# Supplementary Note: A Three-Helix Minibinder on the Helical Face of an Acyl Carrier Protein

## The covered surface

The surface covered by the binder is a mixed one: greasy side chains and an exposed tryptophan lie between patches of acidic residues. It belongs to an acyl carrier protein from an unclassified *Pseudomonas*, a member of a family of small proteins that carry growing acyl chains on a flexible prosthetic arm. The binder is a 69-residue minibinder. Structures and outcomes here were all computed: every stated effect on binding reflects a calculated score for the interface, and none was measured at the bench.

Target sequence: METKRDKTQLTKAIIDLFVSTIGFIPRDAVTLKTNFIRDFAIIDDDLTCFMMQVKWQYQLKPEAGDWERIETIEEVVDLILAKPDL

Starting binder sequence: NNNRKKLSAKMLKKLKELLKKMGPKARKEMVEFLEKMAENGDLDDDDVEFMVALFKHFSRRLKEWLKKQ

In the starting model, the binder's helix 2, helix 3 and the loops beside them faced the target. Phe50 of the binder sat among the target's Met52, Lys55, Pro62 and Trp67, while binder Phe58 covered the target's Asp44, Leu47 and Met51. Binder residues Phe33, Met37, Asn40 and Asp42 gathered around the target's Trp56. At the far end of helix 3, binder Arg61 paired with the target's Glu71, and binder Leu62 and Trp65 lay on the target's Ile43, Ile37 and Ala41. Each candidate below was compared with the template, meaning the best design up to that point.

## From Asp44 to Trp56 of the target

One candidate combined three swaps in the binder: tyrosine in place of Asp42, phenylalanine in place of Asp47, and isoleucine in place of Phe58. Predicted binding was greatly reduced, and the template was kept. In the template, Asp42 hydrogen-bonded to the target's Trp56, Asp47 formed a salt bridge with the target's Lys55, and Phe58 covered Asp44, Leu47 and Met51. The model of the candidate was too uncertain for its new contacts to be read. Losing the charge that paired with Lys55 may have contributed, but the three swaps cannot be separated.

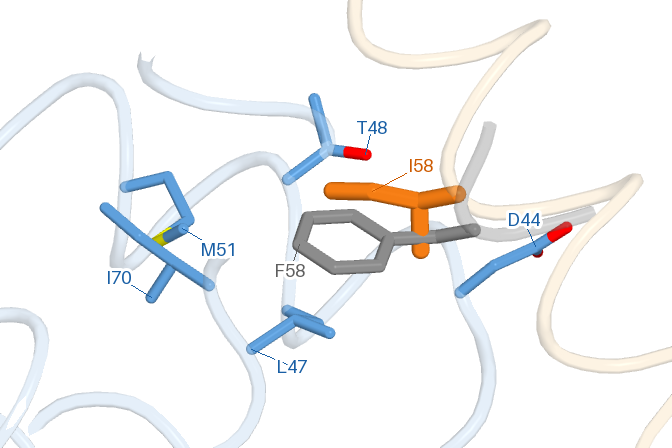
Close-up of isoleucine (orange) in place of the binder's Phe58 (gray), with the target's Asp44, Leu47, Thr48, Met51 and Ile70 in blue. Each close-up shows one of several predicted models, with close polar atoms joined by dashes; the discussion ignores those that don't recur across predictions.

The next candidate carried threonine in place of Met51, lysine in place of His57, and asparagine in place of Ser59, all on the binder's helix 3. It was far inferior by the score, so the template stayed as it was. Met51 had packed against the target's Met52, His57 had hydrogen-bonded to the backbone of the target's Glu68, and Ser59 had hydrogen-bonded to the target's Asp44. Once more the modelled complex was not reliable enough to show what replaced these contacts. Threonine offers less greasy surface than methionine, which may be part of the cause, though the swaps were made together.

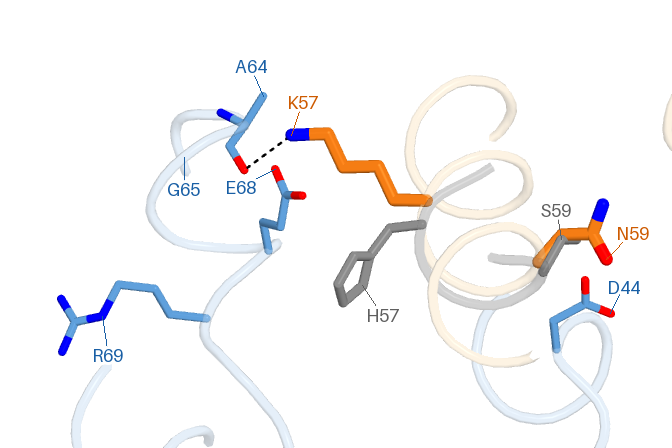
Close-up of lysine in place of His57 and asparagine in place of Ser59, with the target's Asp44, Ala64, Gly65, Glu68 and Arg69.

Two helix 2 swaps followed: leucine in place of Ala26 and tryptophan in place of Met37. This pair was predicted to diminish binding severely and was not adopted. Small Ala26 had rested on the target's Asp45, and Met37 on the target's Trp56. No trustworthy placement of the new side chains emerged. Both were larger than the ones they replaced, so crowding is a plausible reason, but the model cannot confirm it.

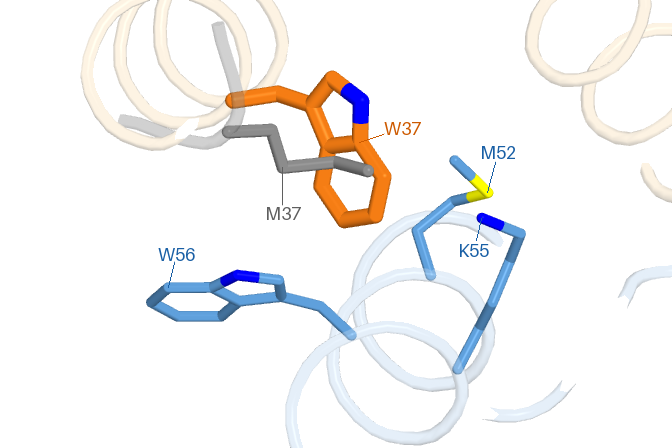
Close-up of tryptophan in place of the binder's Met37, with the target's Met52, Lys55 and Trp56.

## Along helix 3 of the binder

A single swap put phenylalanine in place of Ala53. It was predicted to be beneficial, and phenylalanine at 53 became part of the template. Ala53 had made only marginal contact with the target's Ala64 and Glu68, whereas the phenylalanine packed against both. The likely reason is size: the larger nonpolar side chain covered surface that alanine had left mostly bare.

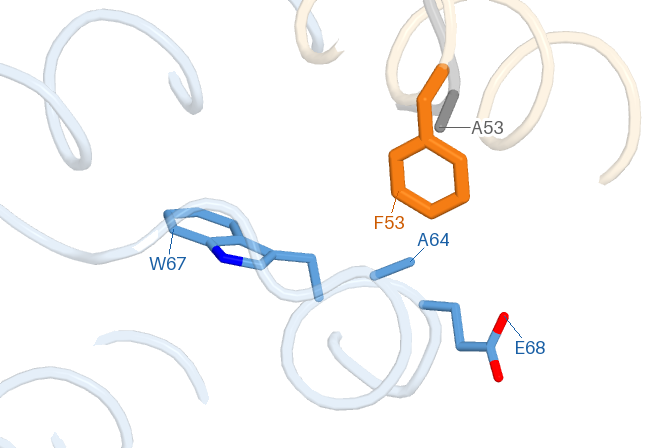
Close-up of phenylalanine in place of the binder's Ala53, with the target's Ala64, Trp67 and Glu68.

Further along the helix, glutamate in place of Leu62 was tested alone. The candidate was expected to be a weaker binder, and leucine was retained. Leu62 had packed on the target's Ile43; the glutamate instead placed a negative charge near the target's Asp44. The neighboring Trp65 also lost its contact with the target's Ala41, although Arg61 gained one with Ile37. Repulsion between like charges, together with the loss of a greasy contact, probably explains the drop.

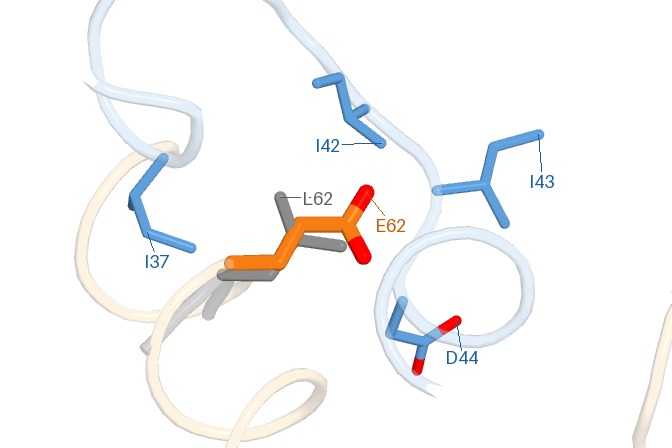
Close-up of glutamate in place of the binder's Leu62, with the target's Ile37, Ile42, Ile43 and Asp44.

Another candidate joined alanine in place of Glu29, histidine in place of Phe50, and isoleucine in place of Leu62. The combination was predicted to be strongly deleterious and was set aside. Phe50 had touched the target's Met52, Lys55, Pro62 and Trp67, but the histidine kept only Lys55. The isoleucine still reached Ile43 and added Asp44, and Glu29 had offered little contact to lose. The more polar ring at 50 looks like the likeliest source of the loss, though the candidate did not test it alone.

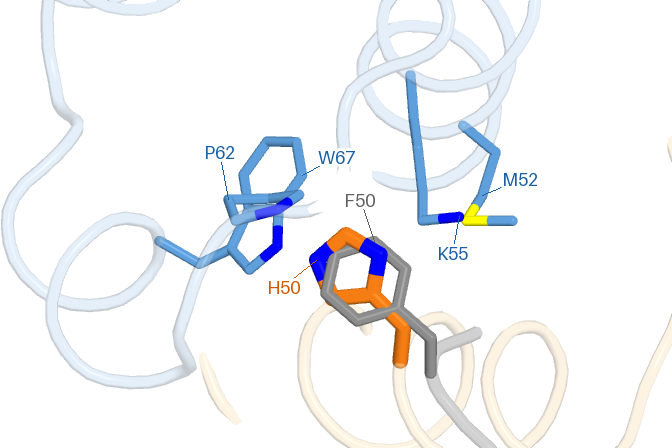
Close-up of histidine in place of the binder's Phe50, with the target's Met52, Lys55, Pro62 and Trp67.

Histidine in place of Phe50 then appeared with asparagine in place of Leu62 and glutamate in place of Trp65. By the score this candidate was far inferior, and the template did not change. The histidine was again left with Lys55 alone. The asparagine only grazed the target's isoleucines and Asp44, and the glutamate kept Ile37 but gave up Arg38 and Ala41. Polar groups had replaced three nonpolar side chains, which is a reasonable explanation for the combined result but does not rank the three.

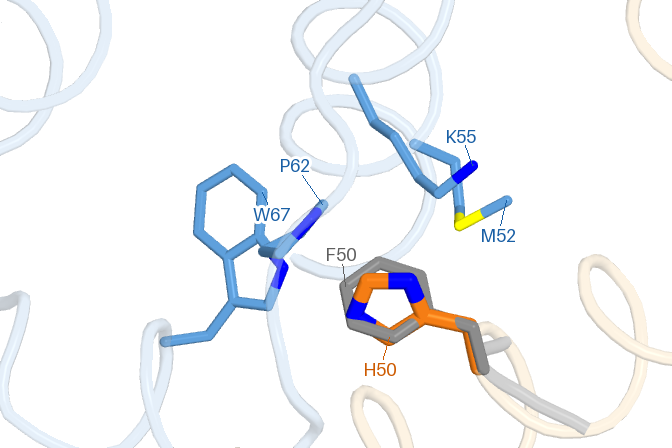
Close-up of histidine in place of the binder's Phe50, from the candidate also altered at Leu62 and Trp65, with the target's Met52, Lys55, Pro62 and Trp67.

## Helix 2 of the binder over Thr48 and Trp56

Tryptophan in place of Met30 was tried by itself. Predicted binding fell sharply, and methionine stayed in the template. The tryptophan kept Met30's contacts with the target's Thr48 and Cys49 and even added Asp45. Around it, however, the binder's Gly23 lost its backbone hydrogen bond to Asp45, Ala26 lost its packing on the same residue, and Asn40 came away from Trp56. The larger side chain seems to have gained its own contacts at its neighbors' expense.

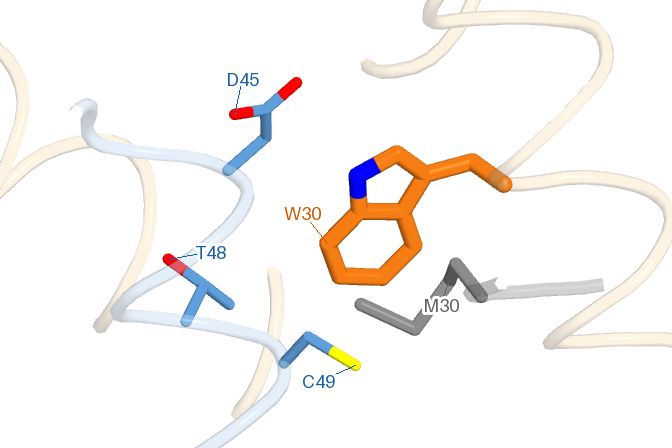
Close-up of tryptophan in place of the binder's Met30, with the target's Asp45, Thr48 and Cys49.

Tyrosine in place of Met37 was also a lone swap. It was predicted to be strongly deleterious, so Met37 remained. The tyrosine still packed on the target's Trp56, but the binder's Asn40 and Asp42 lost their contacts there, including Asp42's hydrogen bond. Leu43 and Asp47 of the binder moved onto the tryptophan instead. Direct contact at 37 was therefore not what went missing; the bulkier ring may have upset the arrangement around it.

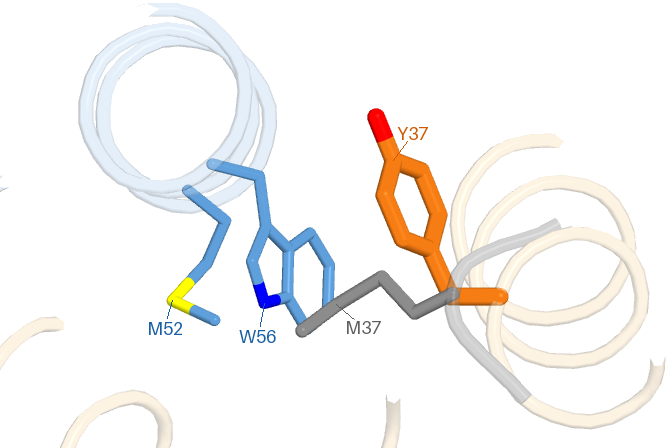
Close-up of tyrosine in place of the binder's Met37, with the target's Met52 and Trp56.

A milder pair placed arginine in place of Lys36 and leucine in place of Phe50. The result was a reduction in predicted binding, and neither swap was carried forward. Lys36 had scarcely met the target's Trp56, and the arginine made no lasting contact. The leucine held on to the target's Met52 and Trp67 but lost Lys55 and Pro62, while the binder's Phe55 lost Thr48. Leucine is greasy but smaller than phenylalanine, which probably accounts for the thinner coverage near position 50.

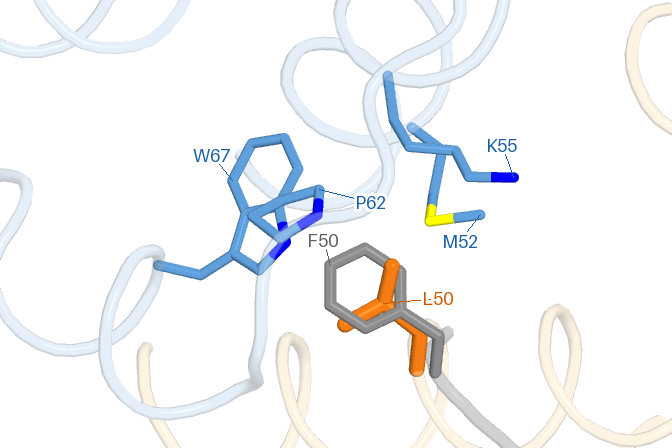
Close-up of leucine in place of the binder's Phe50, with the target's Met52, Lys55, Pro62 and Trp67.

## The acidic edge at Glu68 and Glu71

At the far end of helix 3, asparagine in place of His57 was combined with lysine in place of Arg61. The candidate was superior by the score, and both swaps entered the template. His57 had hydrogen-bonded to the backbone of the target's Glu68; the asparagine kept only the packing on that residue. The lysine preserved the salt bridge to the target's Glu71 and added hydrogen bonds to the backbone of Glu68 and Ile70. Binder Phe53 also gained contact with the target's Trp67. A positive charge suits this acidic edge, and the lysine's added bonds may have outweighed the one lost at 57, but credit belongs to the pair.

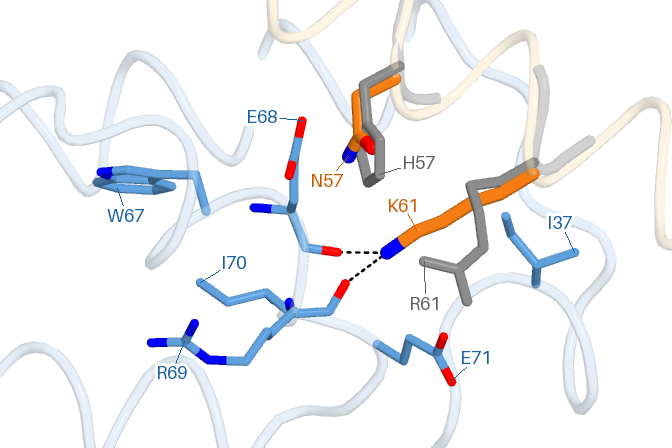
Close-up of lysine in place of Arg61 and asparagine in place of His57, with the target's Ile37, Trp67, Glu68, Arg69, Ile70 and Glu71.

The following candidate brought together glutamate in place of Ala26, leucine in place of Phe50, and isoleucine in place of Leu62. It was expected to be a much weaker binder, and the template was kept. The glutamate sat close to the target's Asp45, like charge facing like. The leucine lost only Lys55 of Phe50's contacts, and the isoleucine kept those of Leu62 and added Asp44. Elsewhere, Asn40 and Asp42 of the binder lost the target's Trp56. Charge repulsion at 26 is a likely contributor, not an isolated cause.

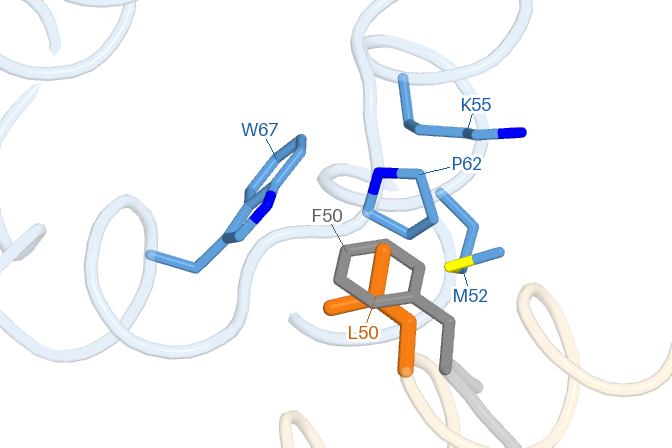
Close-up of leucine in place of the binder's Phe50, from the candidate also altered at Ala26 and Leu62, with the target's Met52, Lys55, Pro62 and Trp67.

Leucine in place of Phe33 was then paired with alanine in place of Phe53. Together they were predicted to diminish binding, and both phenylalanines stayed. The leucine packed on the same target residues as Phe33 had: Met52, Gln53 and Trp56. The alanine, by contrast, gave up Ala64, Trp67 and Glu68. Loss of nonpolar bulk at 53 fits the result, though an effect of the smaller side chain at 33 cannot be excluded.

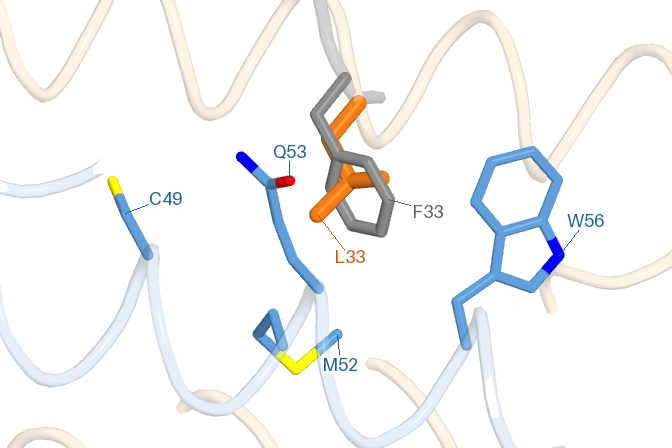
Close-up of leucine in place of the binder's Phe33, with the target's Cys49, Met52, Gln53 and Trp56.

## Around Asp44, Asp45 and Met51

Three swaps came next: leucine in place of Ala26, serine in place of Glu29, and alanine in place of Phe58. Predicted binding was greatly reduced, leaving the template unaltered. The leucine only skimmed the target's Asp45, Asp46 and Cys49. The alanine kept Asp44 and Leu47 but lost Met51, and binder residues Asn40 and Asp42 again parted from Trp56. Removing the aromatic ring at 58 probably uncovered nonpolar surface, yet its share of the loss is unknown.

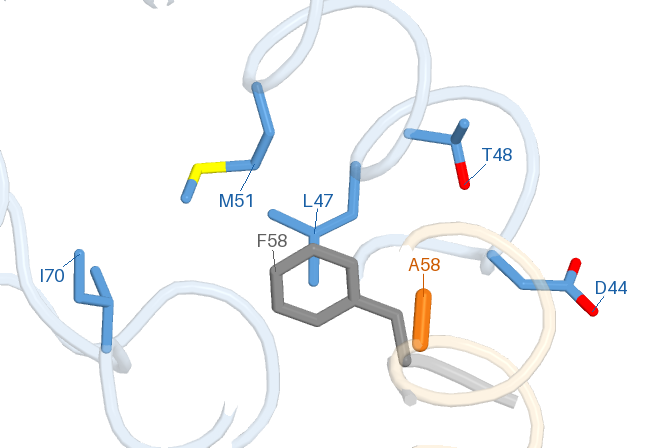
Close-up of alanine in place of the binder's Phe58, with the target's Asp44, Leu47, Thr48, Met51 and Ile70.

Lysine in place of Phe58 tested that position on its own. The swap was predicted to be strongly deleterious, and Phe58 was retained. On paper the contacts looked good: the lysine still packed on the target's Asp44, Leu47 and Met51, and it gained hydrogen bonds to the backbone of Trp67 and Ile70. In exchange, binder Phe53 lost Trp67 and binder Lys61 lost its bond to Ile70. Those losses seem modest, so the contacts explain the result only in part; placing a charge against greasy Leu47 and Met51 may also have been costly.

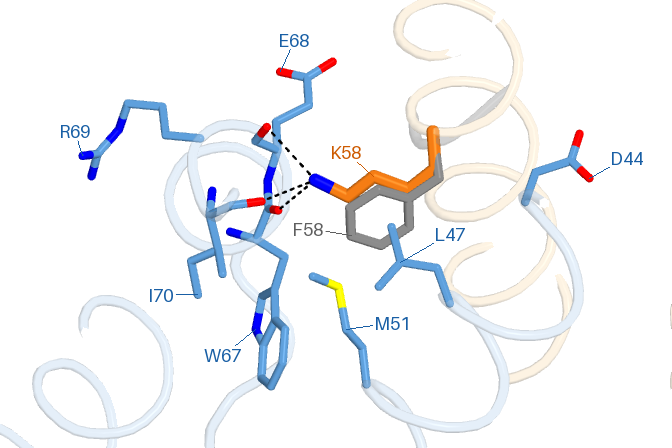
Close-up of lysine in place of the binder's Phe58, with the target's Asp44, Leu47, Met51, Trp67, Glu68, Arg69 and Ile70.

A further candidate united phenylalanine in place of Met22, threonine in place of Gly23, and methionine in place of Phe55. It was predicted to boost binding, and all three swaps joined the template. The phenylalanine kept Met22's contact with the target's Asp45 and added Thr48. The threonine retained the backbone hydrogen bond to Asp45 and supplied another hydrogen bond to the same residue. The methionine kept Asp44 and Asp45 but let go of Thr48, which binder Leu54 now touched, while Met30 gained Met52. Extra polar pairing with Asp45 is one plausible benefit, but no swap was tested separately.

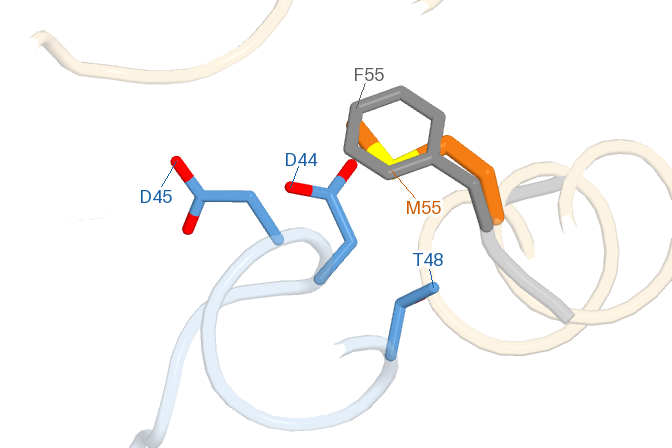
Close-up of methionine in place of the binder's Phe55, with the target's Asp44, Asp45 and Thr48.

## Asn40 of the binder beside Trp56

Alanine in place of Asn40 was examined alone. Predicted binding was essentially unchanged, and the template kept its asparagine. Asn40 had packed on the target's Trp56, whereas the alanine only brushed it. This contact apparently contributed little to the score.

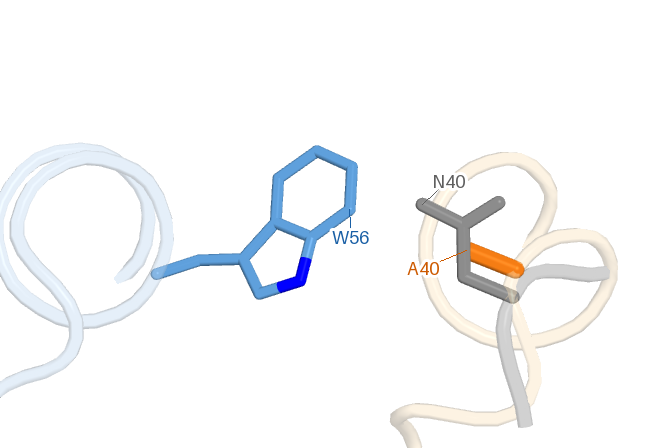
Close-up of alanine in place of the binder's Asn40, with the target's Trp56.

## The finished interface

The best design overall was therefore the template that already held Phe22, Thr23, Phe53, Met55, Asn57 and Lys61. It was predicted to bind far better than the starting design, and its modelled interface was confident.

Final binder sequence: NNNRKKLSAKMLKKLKELLKKFTPKARKEMVEFLEKMAENGDLDDDDVEFMVFLMKNFSRKLKEWLKKQ

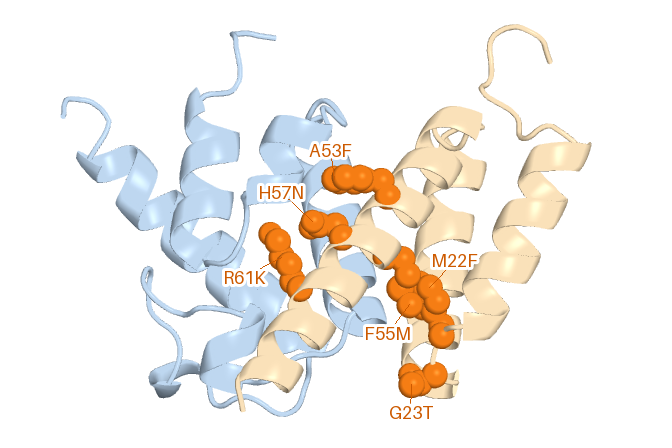
The whole final complex, with the target in pale blue, the binder in pale orange, and the side chains that differ from the start as orange spheres.

## What this surface wants from a binder

The predictions favor a broad nonpolar face on the binder's helix 3. Position 53 gives the clearest lesson: phenylalanine beat alanine when tested alone, with contacts that came to include the target's Trp67 and Glu68. At 50, phenylalanine was the best side chain found beside Met52, Pro62 and Trp67; histidine and leucine appeared only in losing combinations. Phe58 is better supported, because lysine failed there by itself. Leu62 should stay nonpolar, since glutamate alone was harmful near Asp44; isoleucine kept the contacts but was never judged separately.

Helix 2 appears to need fit more than bulk. Methionine was favored at 30 and 37, where single swaps to tryptophan and tyrosine, respectively, were costly despite keeping contact with the target. Small Ala26 also seems best kept, although leucine and glutamate were tried there only alongside other changes. Position 40 tolerated alanine.

Near the target's acidic residues, the predictions favor positive or hydrogen-bonding groups: lysine at 61 for Glu71 and the backbone around it, and threonine at 23 for Asp45. Both arrived in successful combinations, so their separate worth remains open. What to avoid is clearer: added negative charge near Asp44, charge in the greasy patch at Leu47 and Met51, and large rings that win their own contacts while displacing their neighbors'.